Researcher: The target is a bacterial response regulator receiver domain-containing protein.

Target sequence: MTTAQTVLIVEDEFLIRLSACETFTEAGFVVLQAESGEQAVEILSDDSQIDVVFTDIRLGGALTGWDVAEEARIKRPDVRVIYASGNAIDPTRNVSGSQFFGKPYDPEVIVDACRRPAAR

Starting nanobody, numbered sequentially: EVQLVESGGGLVQAGGSLRLSCAASGSTIPILYRRWYRQAPGKQRELVASILNEKPKNYVDSVKGRFTISRDNAENTLYLQMNSLKPEDTAVYYCWDVLDTPEGERYWGQGTQVTVSS

Modelled complex:
């Protein structure tokens, strides 16, 4: 039995979030989910283990996936960050070593990315 | 338009304390999310502490147990209480606010200098 990774999935659209959560659960991850940047920041303020943050950039409120990723890296400097993007990317906003995937994405592809060695 | 003004910086000996303030003015829109950043000479700006609504969320490891972020909603003021200061805390400290709107407008203060001598 492999040591389970924990993923925080941040996605404001319910069906997309449900699909991603199911795919990660079936792949053996412990899944935490947030429907907003604010909920994600609440989860991140806990000392719980989070190995991956998978976040949409635009979350339909004041906080964005950029904010979420920056918050995650305060306590968890080595956390893997993956952004889902439908628009042009601001190259000054992403945290170091992060990855981007275009929307629409296949959640299986994101899971596979989490099993590869992290970029430097 | 929101204006953020930091105050409370200065020169202090190692082991001392300072309390930074960040006064927000120019809008009636509530502020949802606030951060303190710092930037030492020749270094990148570093996130120090964050607060969502009235609850502190995170601190960078180098300041845990020494710094406390807080806010006073009646005065719309953000605070950073800095205790047990070290020379490596020397930096310009900035506040940064996100308004409670779907657009999430963001504002920076102009910064206040903190210098910790050994």
């Amino acid at each position: 039995m492999t040591t389970a990774q924990t993923v925080l999935i941040v996605e404001d659209e319910f069906l997309i979030r449900l699909s991603a959560c199911e795919t990660f659960t079936e792949a053996g991850f412990v899944v935490l989910q947030a429907e907003s940047g604010e909920q994600a920041v609440e989860i991140l303020s806990d000392d719980s283990q989070i190995d991956v943050v998978f976040t949409d950039i635009r979350l339909g409120g004041a906080l964005t996936g950029w904010d979420v990723a920056e918050e995650a890296r305060i306590k968890r400097p080595d956390v893997r960050v993956i952004y889902a993007s439908g628009n042009a990317i601001d190259p000054t906003r992403n945290v170091s070593g992060s990855q981007f995937f275009g929307k629409p994405y296949d959640p299986e592809v994101i899971v596979d990315a989490c099993r590869r060695p992290a970029a430097r | 338009e929101v204006q953020l003004v930091e105050s409370g910086g200065g020169l202090v000996q190692a082991g001392g304390s300072l309390r930074l303030s960040c006064a927000a003015s120019g809008s009636t829109i509530p502020i949802l999310y606030r951060r303190w950043y710092r930037q030492a000479p020749g270094k990148q700006r570093e996130l120090v502490a964050s607060i969502l609504n009235e609850k502190p969320k995170n601190y960078v490891d180098s300041v845990k147990g020494r710094f406390t972020i807080s806010r006073d909603n009646a005065e719309n003021t953000l605070y950073l209480q800095m205790n047990s200061l070290k020379p490596e805390d020397t930096a310009v400290y900035y506040c940064w606010d996100v308004l409670d709107t779907p657009e999430g407008e963001r504002y920076w203060g102009q910064g206040t200098q903190v210098t910790v001598s050994s």

All structures and binding outcomes here are model predictions, not measurements.

What does G104F do? The binder's G104, in CDR3, only grazes target A62.

Modeller: Predicted affinity falls. The phenylalanine lies against target G61 and A62, but binder L32, N58 and V98 each give up a packing contact. The ring may unsettle the fit elsewhere.

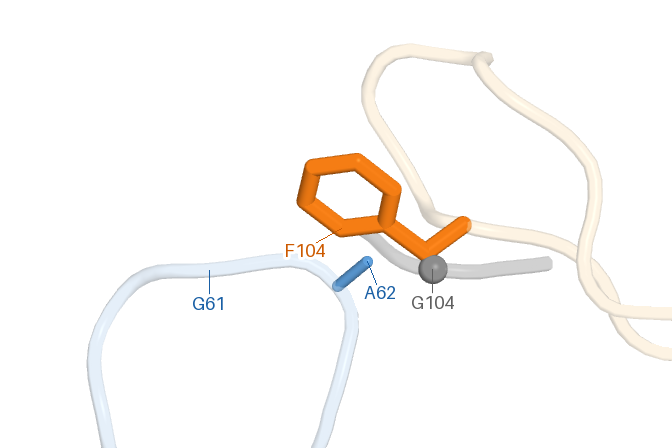
G104F beside target G61 and A62, with the old side chain gray, the new one orange and target residues blue. Only one of the repeated predictions is pictured each time, with dashes for its possible hydrogen bonds; the description keeps to bonds found in a majority of the models.

Researcher: And P56T? This CDR2 proline has no steady contact with the target.

Modeller: It is predicted to improve binding, and becomes the working design. The threonine takes over packing against target V41 and E42 from its neighbours, while binder R35 and K64 gain salt bridges to target E71 and D47. Replacing the rigid proline may let the loop settle against the helix.

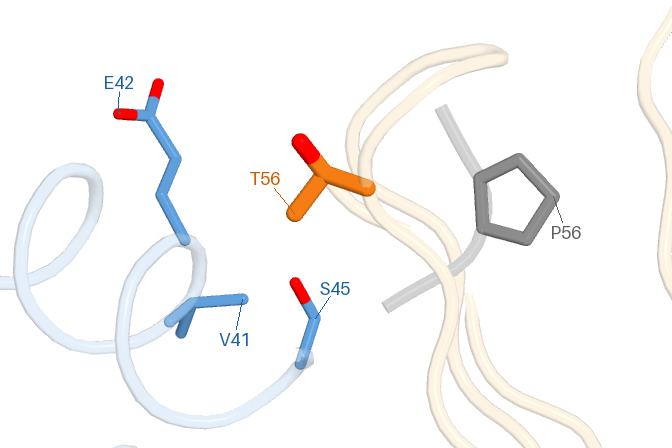
P56T near target V41, E42 and S45, with the old binder laid onto the new pose.

Researcher: What about N58L? The asparagine hydrogen-bonds to target E71 and rests against I74 and K75.

Modeller: Predicted affinity falls sharply. Leucine contacts target S45, E71, I74 and K75 but cannot make the hydrogen bond, and binder K64 loses its salt bridge. In this setting, the extra packing apparently fails to repay those losses.

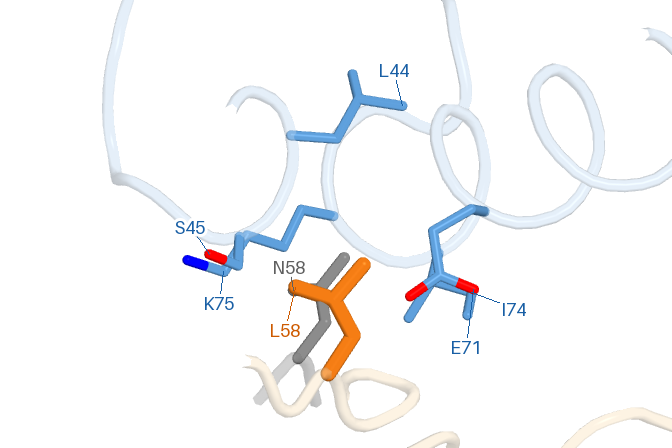
N58L among target L44, S45, E71, I74 and K75.

Researcher: Take Y33L+R34M+E103D. Binder Y33 sits against target L63 and hydrogen-bonds to E71; the other two have no lasting contacts.

Modeller: The combination is predicted to be advantageous and is carried forward. L33 packs against target L63 and E71, and binder L52 regains target V41. A smaller hydrophobic residue may fit more easily, but M34 and D103, though still out of contact, could also contribute.

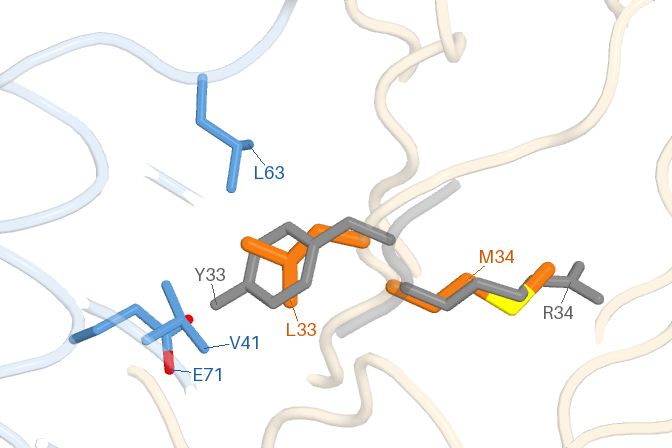
Y33L+R34M with target V41, L63 and E71.

Researcher: How does I29V+N58L fare? Binder I29 makes no steady contact, and N58 now just lies against target S45 and I74.

Modeller: Predicted affinity rises, making this the working design. V29 stays out of contact, while L58 reaches target L44 as well as S45, I74 and K75, a largely nonpolar patch suited to leucine. Unlike before, there is no steady hydrogen bond to sacrifice, which may explain the reversal. A role for I29V cannot be excluded.

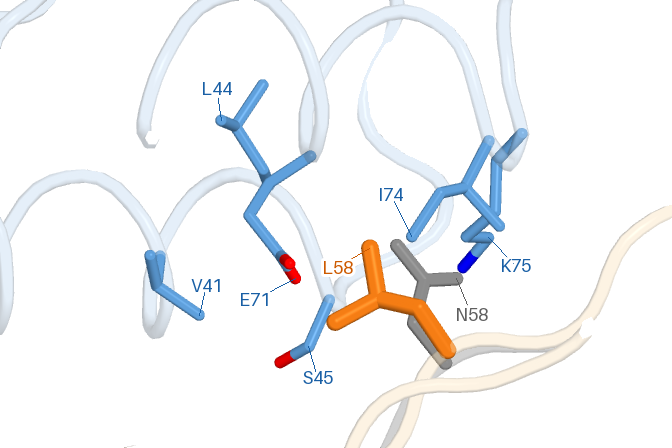
N58L with target V41, L44, S45, E71, I74 and K75.

Researcher: What of M34R+T56P+L58N, which restores starting residues? Binder M34 has no steady partner, T56 touches target V41 and E42, and L58 covers L44, S45, I74 and K75.

Modeller: It is predicted to impair binding severely. N58 hydrogen-bonds to target E71 but leaves L44, P56 trades target V41 for S45, and binder V60 comes off target I74. Lost hydrophobic packing is a plausible cause, though the mutations cannot be separated.

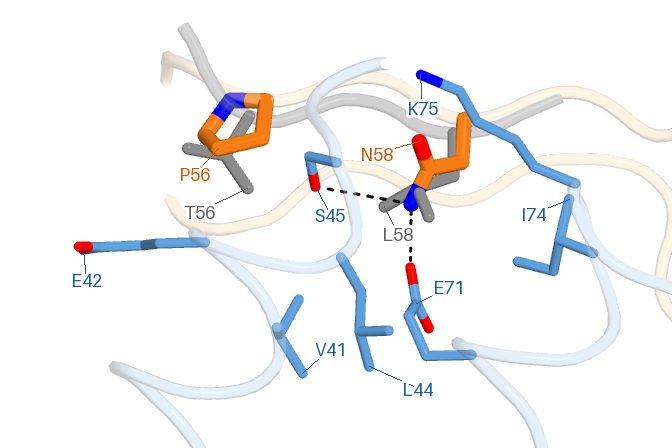
L58N and T56P with target V41, E42, L44, S45, E71, I74 and K75.

Researcher: And R35Y+Y59F+G104A? Binder R35 forms salt bridges with target E70 and E71 and a hydrogen bond to D67's backbone. Y59 brushes target I74 and K75, and G104 brushes A62.

Modeller: Predicted affinity drops steeply, and the model cannot place the binder reliably. Removing a positive charge from that acidic patch is the likeliest cause, but it is not isolated.

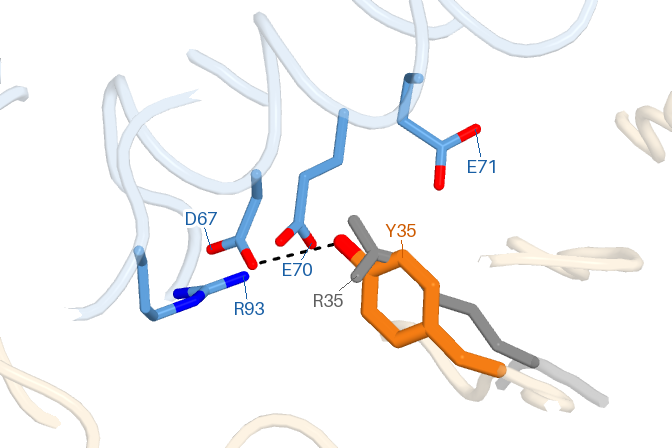
R35Y near target D67, E70, E71 and R93.

Researcher: What happens with K55D+L58H? Binder K55 skims target S45, and L58 occupies the patch around L44 and I74.

Modeller: The pair is predicted to be damaging. D55 remains peripheral. H58 keeps leucine's partners and adds hydrogen bonds to target E71 and the S45 backbone. Burying a polar ring there may cost more than those bonds return.

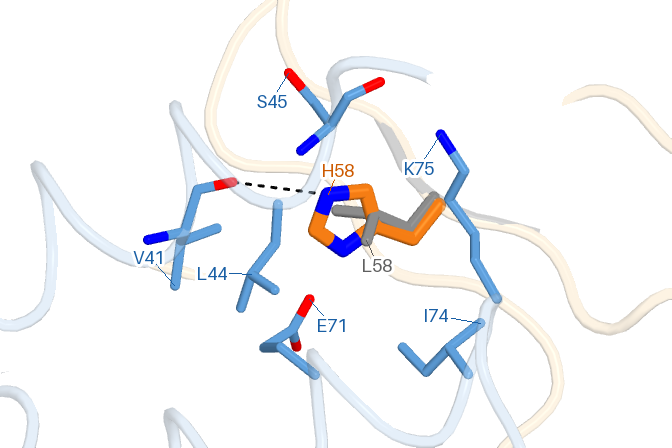
L58H among target V41, L44, S45, E71, I74 and K75.

Researcher: Consider S50N+P102E+R106K. Binder S50 hydrogen-bonds to target E71, and P102 grazes G61. R106 bonds to target A62's backbone and pairs with D67, close to the similarly charged R93.

Modeller: Predicted affinity falls a long way, with no trustworthy binding pose. Lysine keeps the charge but may not bridge both partners as arginine's broad tip does. Asparagine could also crowd E71, and glutamate adds charge near an acidic surface.

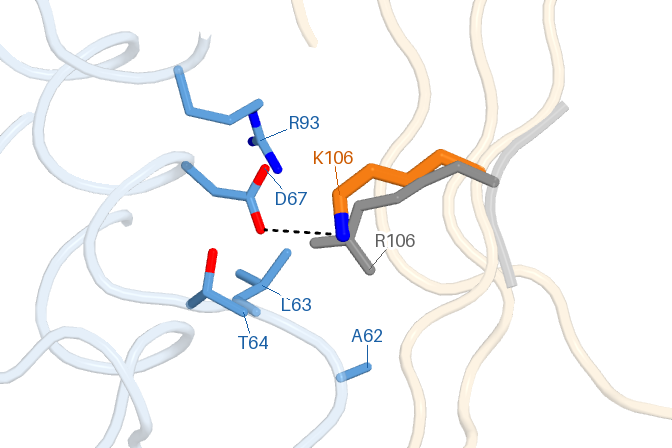
R106K near target A62, L63, T64, D67 and R93.

Researcher: How about T56G+L58N+D103E? Binder T56 rests on target V41 and E42, L58 lies across L44 and I74, and D103 has no steady contact.

Modeller: This is predicted to impair binding. G56 only skims target S45, and N58 gives up L44 while hydrogen-bonding to S45 and E71. Binder N53 and K64 gain polar contacts too, yet these seem a poor exchange for the packing. The working design stands.

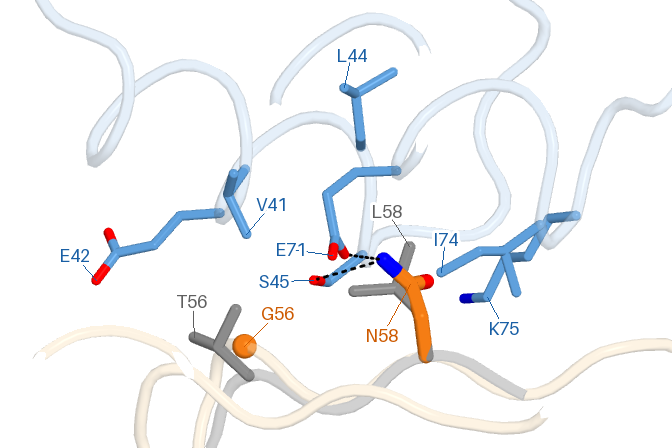
L58N and T56G with target V41, E42, L44, S45, E71, I74 and K75.

Researcher: And R35N+T56N+V98F? Binder R35 holds target D67, E70 and E71, T56 meets V41 and E42, and V98 lightly touches A62 and L63.

Modeller: The candidate is predicted to be very damaging, and its placement becomes uncertain. Neutral asparagine cannot replace R35's salt bridges, although a more polar residue at 56 or a bulky ring at 98 could share the blame.

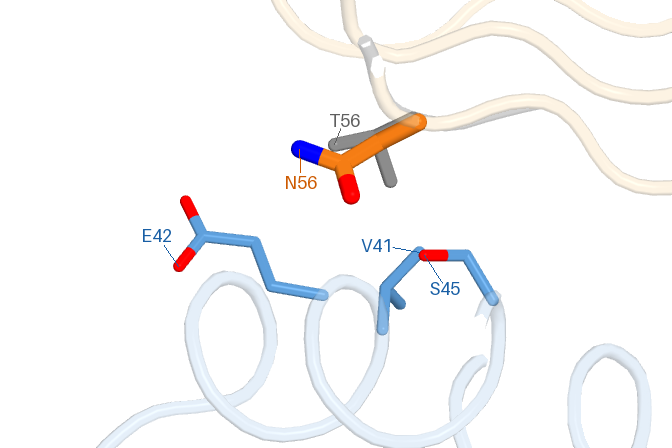
T56N near target V41, E42 and S45, with the variant laid onto the earlier design's pose.

Researcher: What does D100N+P102G do? Binder D100 sits near the likewise negative target E38, and P102 grazes G61.

Modeller: It is predicted to be tolerated, with no clear gain, so the working design stays. The like-charge pairing disappears, N100 brushes target A62, and G102 still grazes G61. That repulsion may be minor, unless the two mutations offset each other.

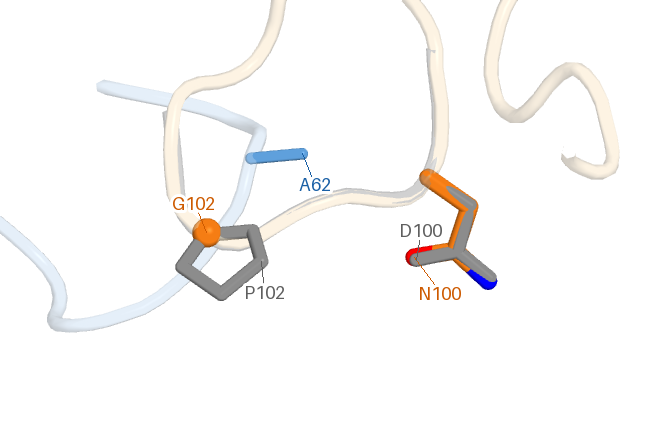
D100N+P102G near target A62.

Researcher: Then L52N+V98L? Binder L52 lies against target E38 and V41, while V98 just reaches A62 and L63.

Modeller: Predicted affinity plunges, and no dependable pose emerges. Asparagine is probably a poor cover for V41 and the carbon portion of E38, though the larger residue at 98 may also interfere.

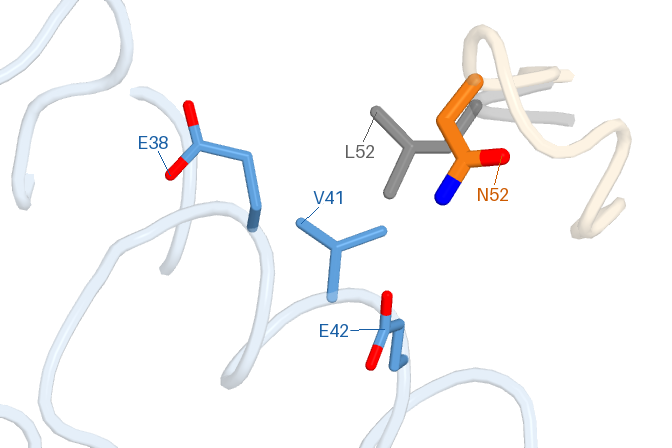
L52N near target E38, V41 and E42, with the variant laid onto the earlier design's pose.

Researcher: What about L58H alone, replacing the leucine on target L44, S45, I74 and K75?

Modeller: By itself it is predicted to impair binding greatly. Histidine again hydrogen-bonds to target E71 and the S45 backbone, but binder V60 loses target I74. The site appears to prefer leucine despite those bonds. The earlier loss was milder, so K55D may have cushioned it, for reasons the contacts don't reveal.

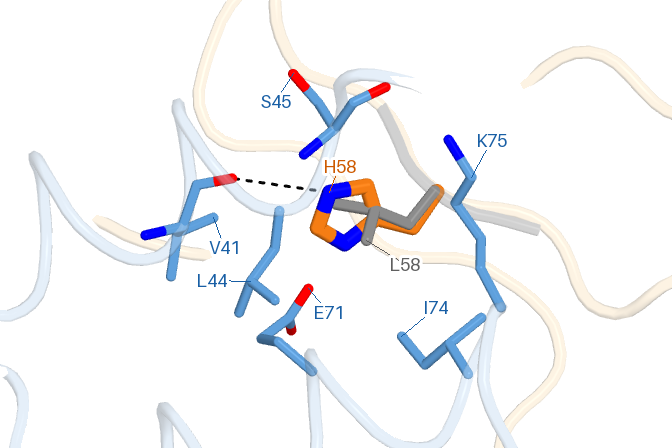
L58H with target V41, L44, S45, E71, I74 and K75.

Researcher: How does L32Y+L52T+R106A fare? Binder L32 contacts target E38 and L63, L52 contacts E38 and V41, and R106 engages A62 and D67.

Modeller: It is predicted to be highly damaging, leaving the binding arrangement unresolved. Alanine cannot form the salt bridge, threonine offers less hydrophobic surface, and tyrosine needs more room. Any of these could be responsible.

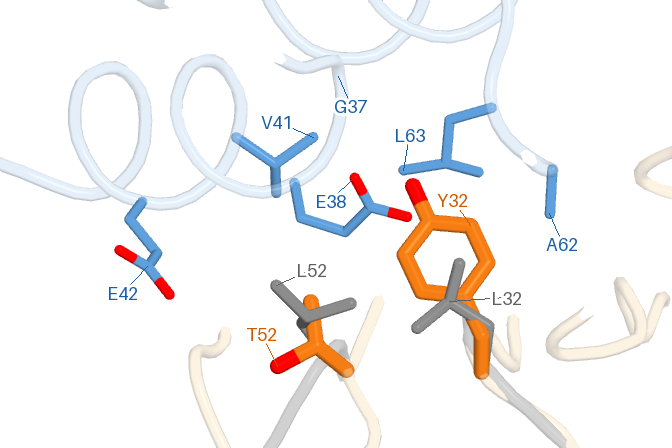
L32Y and L52T near target G37, E38, V41, E42, A62 and L63, with the variant laid onto the earlier design's pose.

Researcher: And P102N, where the proline only brushes target G61?

Modeller: Predicted affinity is essentially unchanged, and the mutation is not kept. Asparagine skims target G60 and G61, suggesting an edge position that contributes little.

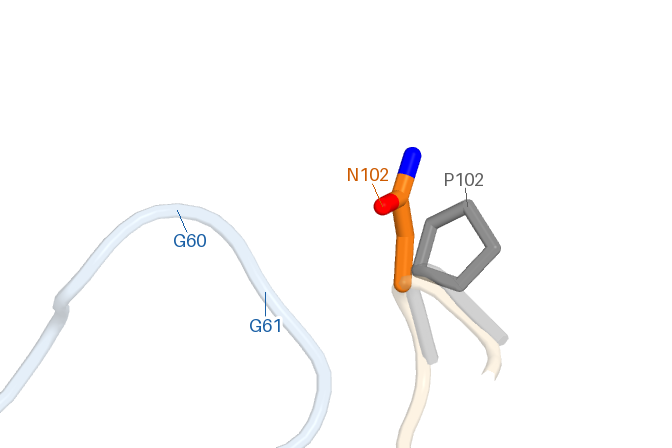
P102N beside target G60 and G61.

Researcher: What of L52I+L99I+R106K? Binder L52 covers target E38 and V41, L99 grazes A62, and R106 links A62's backbone with D67.

Modeller: Predicted affinity falls heavily, and the model finds no convincing pose. Although these swaps preserve charge and hydrophobicity, shape may matter. R106K again appears in a large loss, but isoleucine's different branching could also disturb the fit.

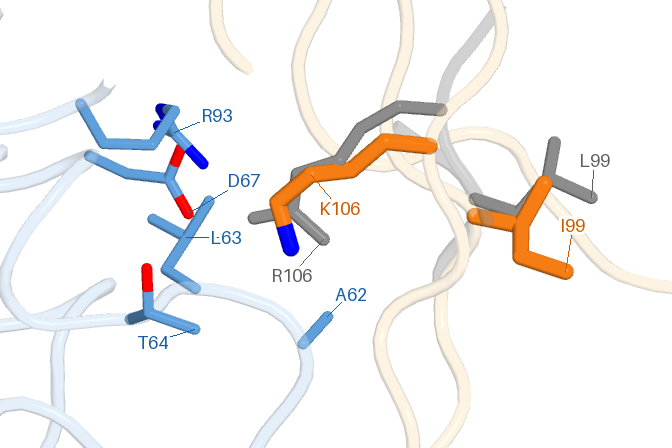
R106K and L99I with target A62, L63, T64, D67 and R93.

Researcher: And S50R+Y59M? Binder S50 hydrogen-bonds to target E71, and Y59 lightly touches I74 and K75.

Modeller: The pair is predicted to impair binding badly. R50 gains a salt bridge to target E71 and a hydrogen bond to S45, while M59 has no steady contact. Binder L32 and L33 lose packing, and R35 loses its bond to target D67's backbone. The long arginine may displace its neighbours, though Y59M could contribute.

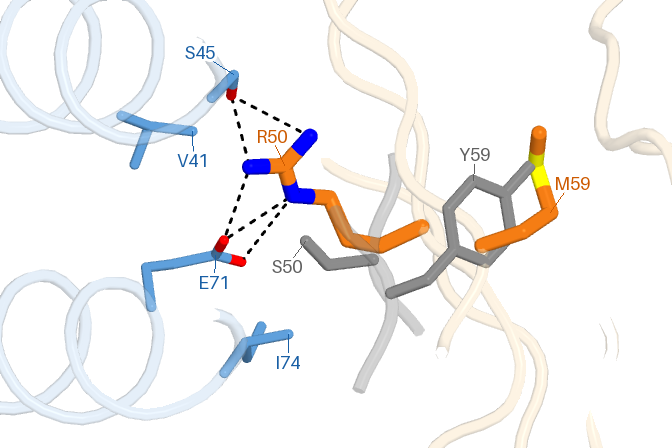
S50R+Y59M with target V41, S45, E71 and I74.

Researcher: Which design comes out best, and what does this target want?

Modeller: The best carries I29V+Y33L+R34M+P56T+N58L+E103D. Its predicted affinity is far above the starting design's, and its modelled interface is confident.

Final sequence: EVQLVESGGGLVQAGGSLRLSCAASGSTVPILLMRWYRQAPGKQRELVASILNEKTKLYVDSVKGRFTISRDNAENTLYLQMNSLKPEDTAVYYCWDVLDTPDGERYWGQGTQVTVSS

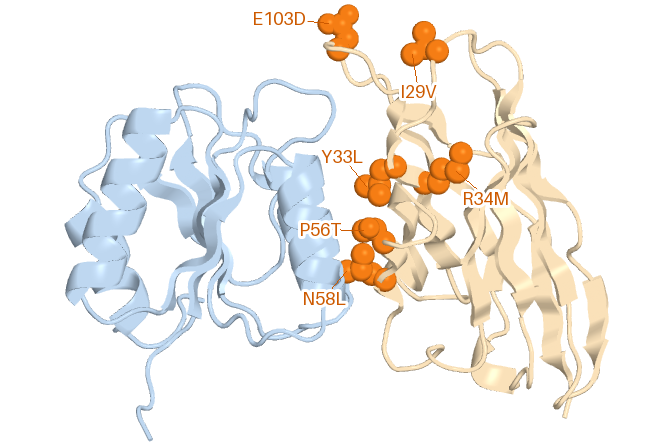
The final complex, with the target pale blue, the binder pale orange and side chains that differ from the start as orange spheres.

The predictions favor moderately sized, mostly nonpolar side chains against the target's helices and adjoining loop. Binder L32 and L33 cover target L63, L52 and T56 meet V41, and L47, L58 and V60 gather around I74. Threonine beats proline at 56. Leucine at 58 also reaches target L44, but is favored only alongside the accompanying CDR1 and CDR3 mutations.

For the target's acidic D67, E70 and E71, the predictions favor keeping binder R35 and R106, with the small S50 hydrogen-bonding to E71. The evidence for these residues and for L32 and L52 comes from combined mutations, so their individual weights are uncertain. Binder position 102 appears permissive.

The predictions argue against bulk at binder 104, and probably at 50, and against trading leucine's packing at 58 for polar contacts. Here, added hydrogen bonds and salt bridges repeatedly fail to compensate for a disturbed fit.